The target was a thioesterase superfamily protein from Pseudomonadota.

Target sequence: MNLIFRLLCVILGAWRGKALGLEEVSRVCFRVWPLDLDLNLHLTNSRYLALMDLGRTDLILRSGVWRAMRAQRLGVVLGGSALRFRRPLAPFARFTLETRLLGWDERWMYVEQVFIGPEGIACKAAMRAGFVKAGKLVPPGPVLAGLRPDAAAYGPPAPSWALDWAALEAQFAG

Starting binder: QPALTDRELAEFLASLSYGAYKAAKRNGDSEELIQIYLKFYQALMRALNGEEDADDVLNDLADFLNQ

In silico complex, binder last:
């Protein structure tokens, strides 16, 4: 199944699915198809990033973040990603992609995405995402505050490892 | 809460399906895949033109995709 077909499946599935609170976990099931493979006959690294886009789409749709983005004319950008591969995903393997919002600071949202295959965790990723309007970051807190499930108005603060990640990224600048 | 309506979803999916149809033709993808995208587009456009109920079309597409 190609990525466009998968996107259609995810959008329609989210439309029919249960709503999620901001702190709940999105789960989307996929299968490794022959077109997803690299020369080692495993799910290629670039497909992990593409599939993670689909997982975040499910969370955005089912959590209602989509409505806030539309109302304020916001886009989303990735400011960074960190992936740790543990096990390959073989041809035709079924796996679940879990996506959850861990927290945010004044600029960024921090999202965890985990690929769970037949032999356990295949890949775990940390994603740094931001709302943008007219090319500028928009603080996530006020945007997300309008999306209150009955349980909580706000997510937790940015996870502690986000500071370590920011320091590492600064080394790329110089 | 005012957000994406069934009509707005159908418009988005129609645009996506038509784009996928054009890309599949250009890339020389299988005729089966090309016709799937075209059928999605045509069903969504019938809903948008009032010829079919949008909920029915969206549910039919969801059922097809989950088979």
């Amino acid at each position: 199944m190609n990525l466009i077909f998968r996107l259609l499946c995810v959008i329609l599935g989210a439309w029919r699915g249960k709503a999620l609170g901001l702190e709940e976990v999105s789960r989307v099931c996929f299968r490794v198809w022959p077109l997803d493979l690299d020369l080692n006959l495993h799910l290629t690294n670039s497909r992990y990033l593409a599939l993670m886009d689909l997982g975040r789409t499910d969370l955005i749709l089912r959590s209602g973040v989509w409505r806030a983005m539309r109302a304020q004319r916001l886009g989303v950008v990735l400011g960074g990603s960190a992936l740790r591969f543990r096990r390959p995903l073989a041809p035709f393997a079924r796996f679940t992609l879990e996506t959850r919002l861990l927290g945010w600071d004044e600029r960024w949202m921090y999202v965890e995405q985990v690929f769970i295959g037949p032999e356990g965790i295949a890949c775990k990723a940390a994603m740094r995402a931001g709302f943008v309007k007219a090319g500028k970051l928009v603080p996530p807190g006020p945007v997300l505050a309008g999306l209150r499930p009955d349980a909580a108005a706000y997510g937790p603060p940015a996870p502690s490892w986000a500071l370590d990640w920011a320091a590492l990224e600064a080394q790329f600048a110089g | 809460q005012p957000a994406l309506t069934d009509r707005e979803l159908a418009e988005f999916l129609a645009s996506l399906s038509y784009g996928a149809y054009k890309a599949a033709k250009r890339n020389g993808d299988s005729e089966e895949l090309i016709q799937i995208y075209l059928k999605f587009y045509q069903a969504l456009m019938r809903a948008l033109n009032g010829e079919e109920d949008a909920d029915d079309v969206l549910n039919d597409l969801a059922d097809f995709l989950n088979q």

All structures and binding effects described here were computed rather than measured, and are best read as plausible estimates.

## Design 1: N59D

N59D, in helix 3 of the binder, ranked worse than the starting sequence, which therefore remained the template (the best design so far, on which each substitution was made). N59 had rested against target W15, while the variant could not be placed reliably on the target. A charged carboxylate may have suited the indole ring less well than a neutral amide.

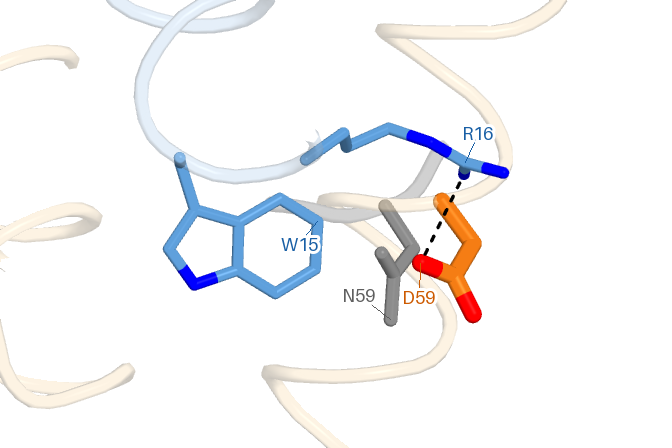
N59D beside target W15 and R16, with the old side chain in gray, the new one in orange and target residues in blue. Throughout, dashed lines are the polar contacts of just the one model drawn; the discussion ignores those that don't recur across predictions.

## Design 2: D63W

D63W was predicted to destabilize the complex. In the template, D63 on helix 3 formed a salt bridge with target R16. The variant gave no dependable binding geometry, so the cost of losing the charge could not be separated from that of adding a bulky ring.

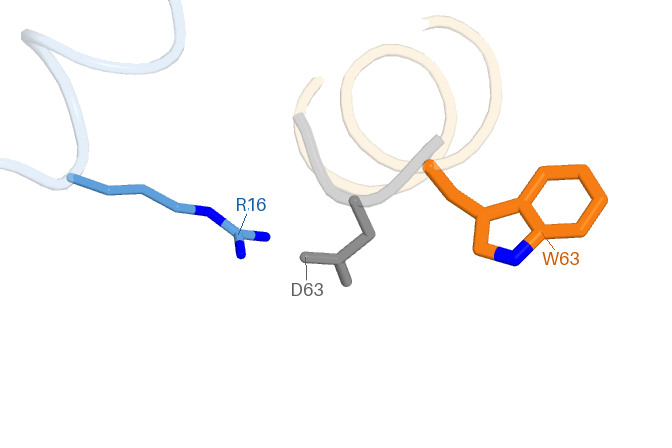
D63W shown with target R16.

## Design 3: L16A

L16A gave a poorer predicted binder. L16, on helix 1, had lain against target L7 and L8, and with alanine the binder's placement became uncertain. A lone methyl group was probably too small to cover these two leucines.

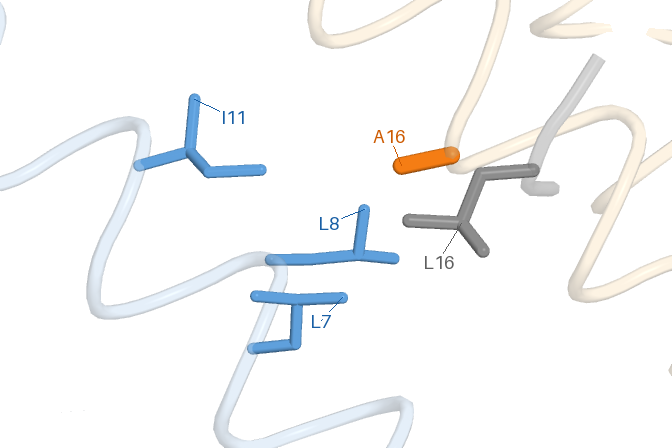
L16A near target L7, L8 and I11.

## Design 4: L13F

With L13F, also on helix 1, the design was predicted to bind worse. The leucine had met target I11 and L12, but no trustworthy arrangement emerged for phenylalanine. Both side chains are hydrophobic, so the larger, rigid ring was the likely problem.

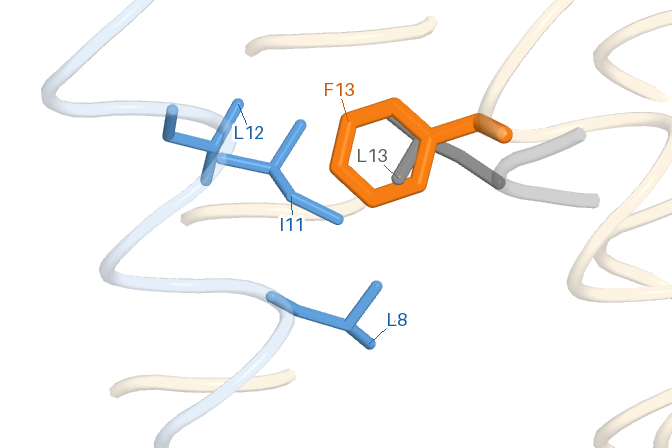
L13F with target L8, I11 and L12.

## Design 5: L16M

L16M ranked worse than the template. The complex was too uncertain to show whether methionine kept leucine's contacts with target L7 and L8. Hydrophobicity alone was apparently insufficient, and a long, flexible chain may have fitted less well than a compact, branched one.

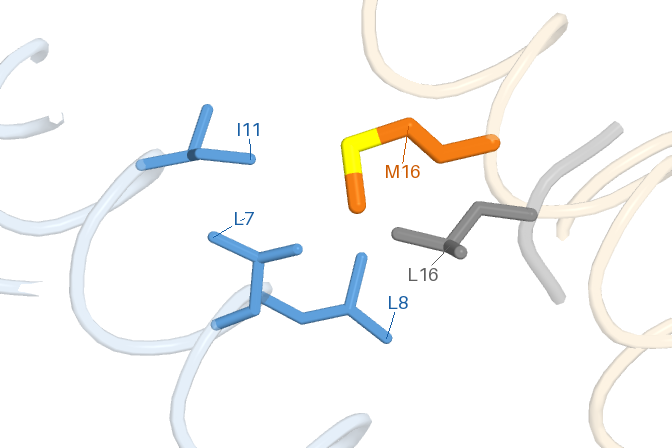
L16M alongside target L7, L8 and I11.

## Design 6: F40L

F40L, in helix 2, was predicted to bind worse, leaving the starting sequence as the template. F40 had packed against target F5 and L8, whereas the leucine variant had no well-defined position on the target. This template may have depended on the ring's broad surface to hold helix 2 in place.

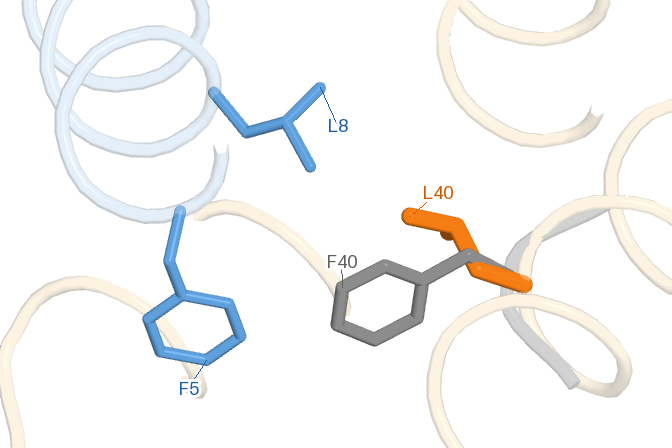
F40L laid onto the earlier design's pose, with target F5 and L8.

## Design 7: F12I

F12I ranked far better and became the template. On helix 1, F12 had contacted only target I11, while I12 reached both I11 and W66. The binder's N-terminal loop also gained contacts: A3 formed a backbone hydrogen bond with target G17 and touched target R62, and L4 met target A14.

The smaller, branched side chain plausibly let this end of the binder settle closer. The salt bridge from binder D63 to target R16 disappeared, which suggested that it was not essential.

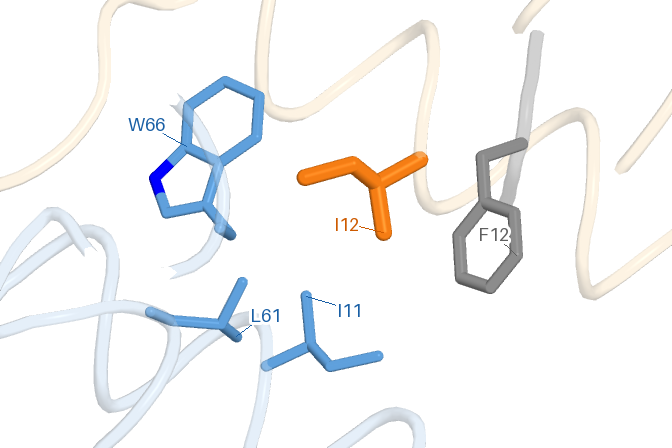
F12I among target I11, L61 and W66.

## Design 8: A3G

A3G was predicted to destabilize the complex relative to the new template. Glycine kept this loop residue's backbone hydrogen bond to target R67, but lost the one to G17 and the packing against A19 and R62. Binder L4 also left target A14. Removing the methyl group probably cost both contact surface and loop rigidity.

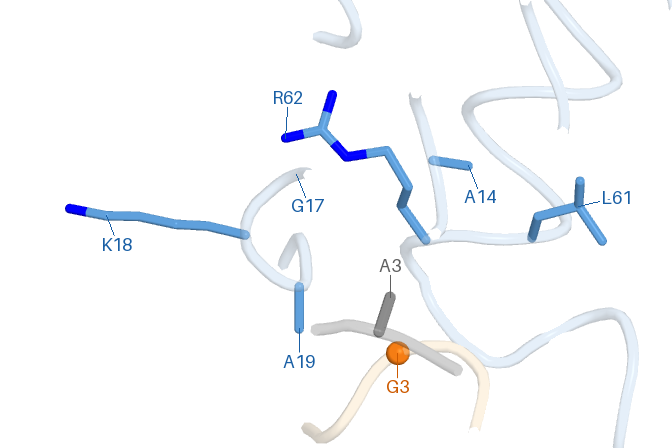
A3G with nearby target residues, including G17, A19 and R62.

## Design 9: E8D

E8D, in helix 1, made a poorer predicted binder. Like glutamate, aspartate lay against target W66 and paired with target R67. However, binder A3 lost its hydrogen bond to target G17, and binder L4 its contact with target A14. Holding the same salt bridge with a shorter side chain may have pulled the neighboring loop out of position.

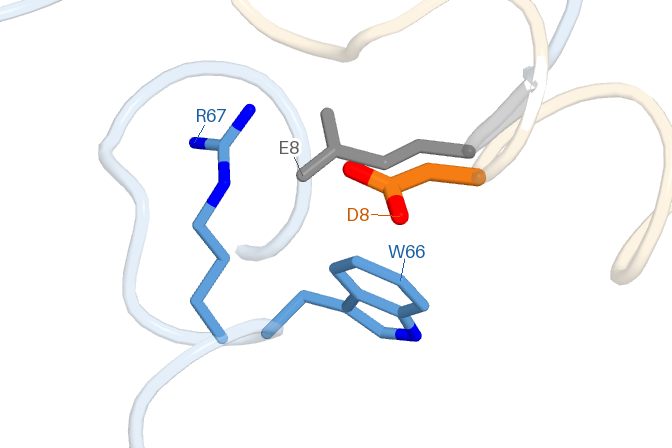
E8D beside target W66 and R67.

## Design 10: I12H

I12H was predicted to bind far worse, and isoleucine was retained. Where I12 had bridged target I11 and W66, histidine only grazed I11. The binder's loop lost its contacts with target G17 and A14, and binder E11 lost a salt bridge to target R70, although binder Y37 gained a contact with target L8. A polar ring seemed ill suited to this hydrophobic site, where aliphatic isoleucine outranked both aromatic residues.

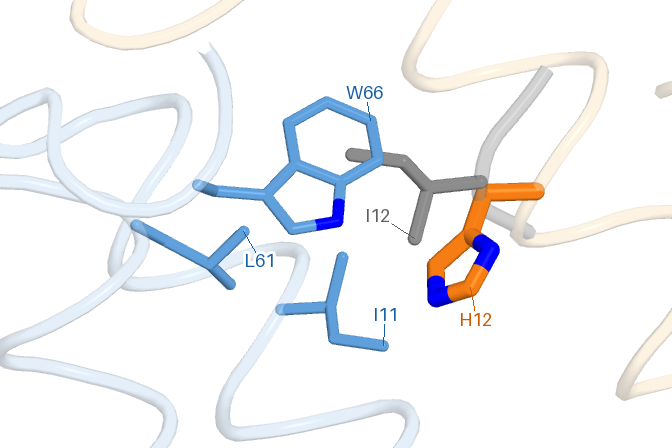
I12H shown with target I11, L61 and W66.

## Design 11: D55E

D55E was predicted to stabilize the complex and was carried forward. On helix 3, D55 had scarcely reached target W15, while E55 packed against it. The extra methylene probably supplied reach and nonpolar surface without changing the charge. The hydrogen bond between binder A3 and target G17 was lost here too, so that bond alone did not decide the ranking.

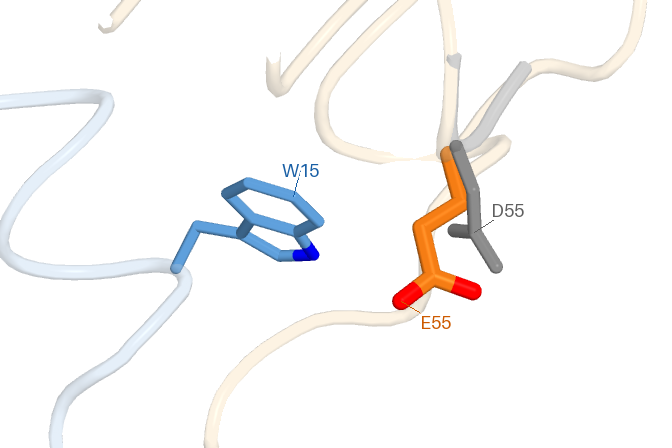
D55E next to target W15.

## Design 12: A62D

A62D ranked about the same as the template and was not kept. A62, on helix 3, had made only marginal contact with target L12 and R16. Aspartate packed against both and formed a salt bridge with R16. These added contacts did not explain the unchanged rank, though the cost of stripping water from the charges may have offset them.

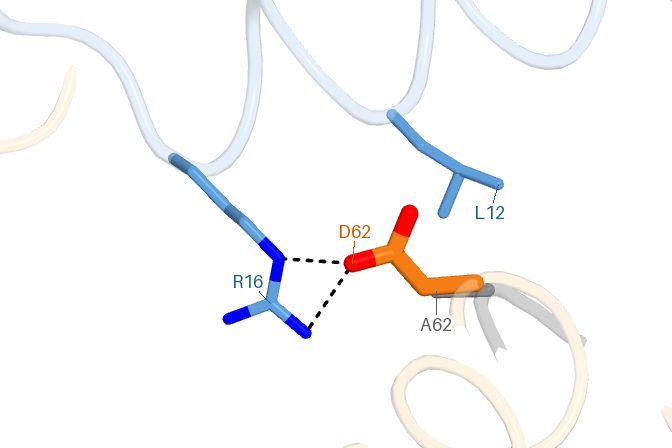
A62D with target L12 and R16.

## Design 13: L16V

L16V produced a better predicted binder, which became the template. Valine preserved the contacts with target L7 and L8. Nearby on helix 1, L13 gained a contact with target L8, while A20 lost one with target I4. A short, branched side chain may have let the helix sit more snugly while still covering the patch. Alanine and methionine had both ranked worse than leucine here, though on an earlier template.

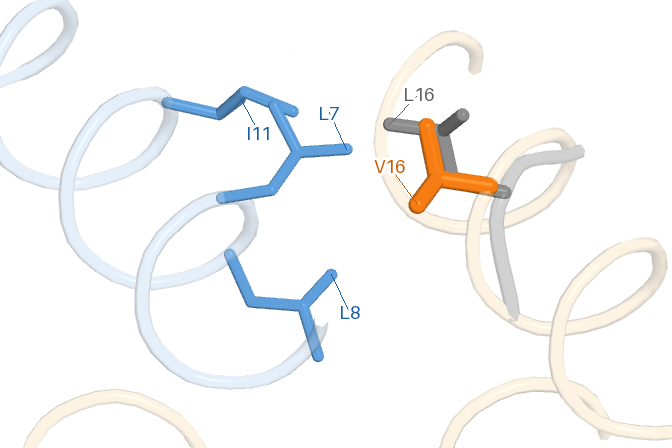
L16V near target L7, L8 and I11.

## Design 14: L13A

L13A left predicted binding essentially unchanged, and the template kept its leucine. L13 had contacted target L8, I11 and L12, whereas alanine merely brushed L8. Binder A20 regained its contact with target I4, perhaps in compensation. Together with L13F, this suggested that position 13 tolerated a loss of volume more readily than a gain.

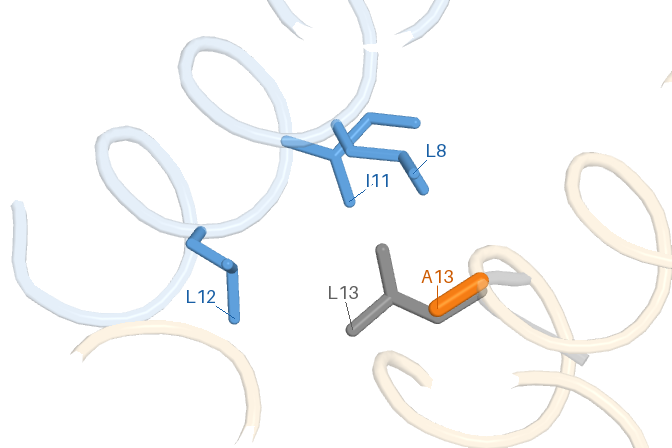
L13A alongside target L8, I11 and L12.

## Design 15: F40I

F40I ranked about level with the template and was not adopted. F40 now packed only against target L8, which isoleucine hardly reached. The ring had also contacted target F5 when F40L ranked worse, so it may have mattered less by this stage. The different shapes of leucine and isoleucine could also have contributed.

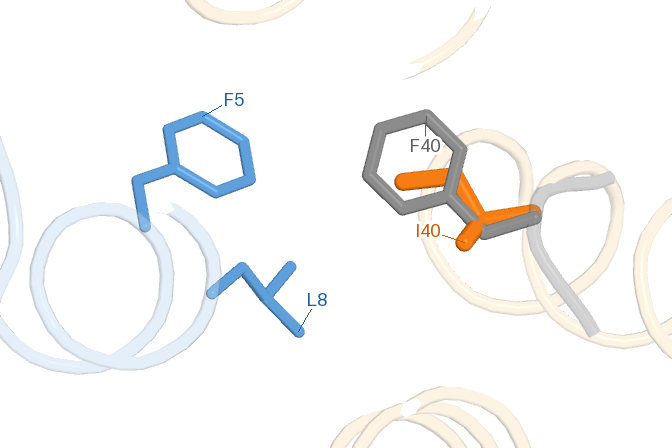
F40I beside target F5 and L8.

## Design 16: L65K

L65K was predicted to destabilize the complex greatly. Near the end of helix 3, L65 had covered target F5, L8 and C9, while lysine contacted C9 and L12. Binder L33, I36 and Y37 all lost target F5 as well, and new contacts from binder V16 to target I11 and binder Y37 to target L8 did not compensate. A charge in this nonpolar cluster probably disturbed the packing of both helices around target F5.

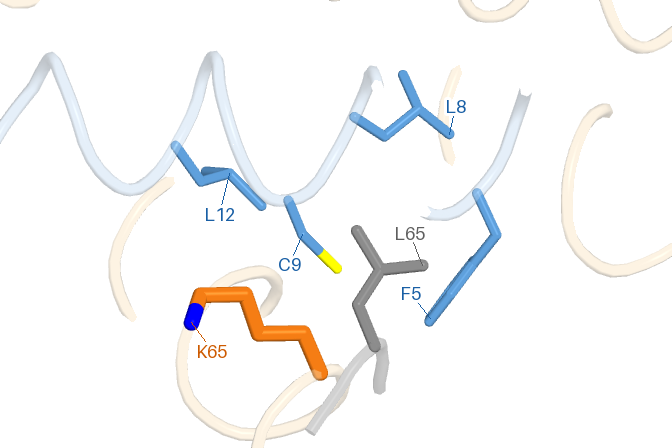
L65K among target F5, L8, C9 and L12.

## Design 17: L9A

L9A was predicted to bind better and was kept. On helix 1, L9 had touched target I11 and W15, and alanine retained only W15. Binder L4 now reached that tryptophan too, and binder A3 recovered its backbone hydrogen bond to target G17 while giving up contact with target A19. The smaller side chain likely made room for the loop to close around W15.

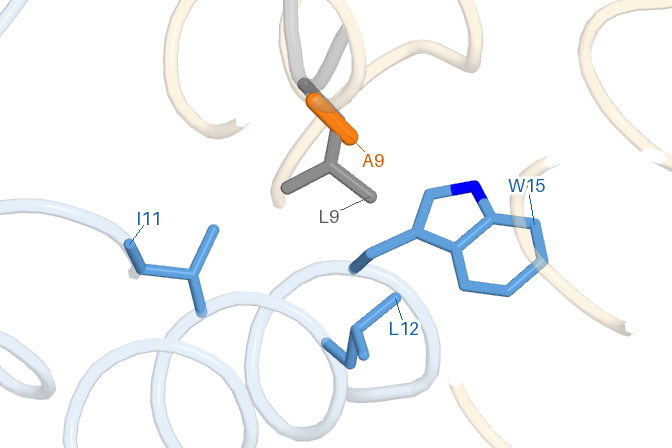
L9A with target I11, L12 and W15.

## The final design and the target's preferences

The best design overall was design 17, carrying L9A+F12I+L16V+D55E. It ranked far better than the starting binder, and its interface was predicted with confidence.

Final sequence: QPALTDREAAEILASVSYGAYKAAKRNGDSEELIQIYLKFYQALMRALNGEEDAEDVLNDLADFLNQ

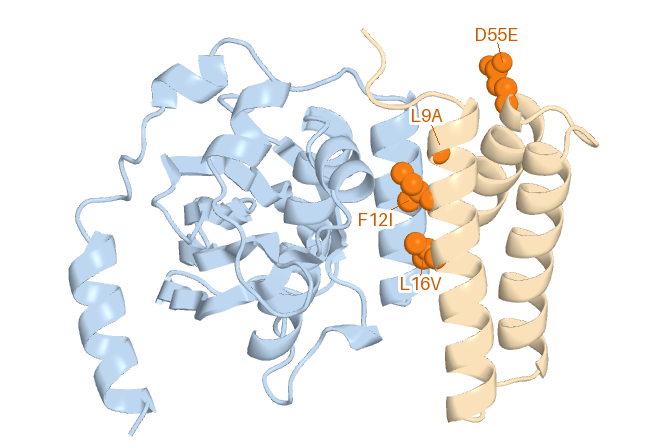
The whole final complex, with the target in pale blue, the binder in pale orange and side chains that differ from the start as orange spheres.

The predictions favored a close-fitting hydrophobic surface against the target's N-terminal helix. Binder I12, L13 and V16 together covered target L7, L8, I11 and L12, with I12 also reaching W66. Binder L33, I36, Y37, F40 and L65 gathered around target F5 and L8, and binder L58 and L61 met target L12. Target W15 was surrounded by binder L4, A9, E55, L58 and N59, with a hydrogen bond from D6.

On helix 1, the preferred side chains were compact and aliphatic: alanine at 9, valine at 16 and, above all, isoleucine at 12. Elsewhere, the predictions favored nonpolar leucine at 65, alanine over glycine at 3, and the longer glutamate over aspartate at 8 and 55. Binder E8 and E11 supplied acidic partners for target R67 and R70.

The largest predicted penalties came from polar or charged residues at hydrophobic positions 12 and 65. Also disfavored, on the starting template, were large rings at 13 and 63, alanine or methionine at 16, leucine at 40 and aspartate at 59. Overall, the predictions rewarded well-fitted nonpolar side chains more than added bulk or an extra salt bridge.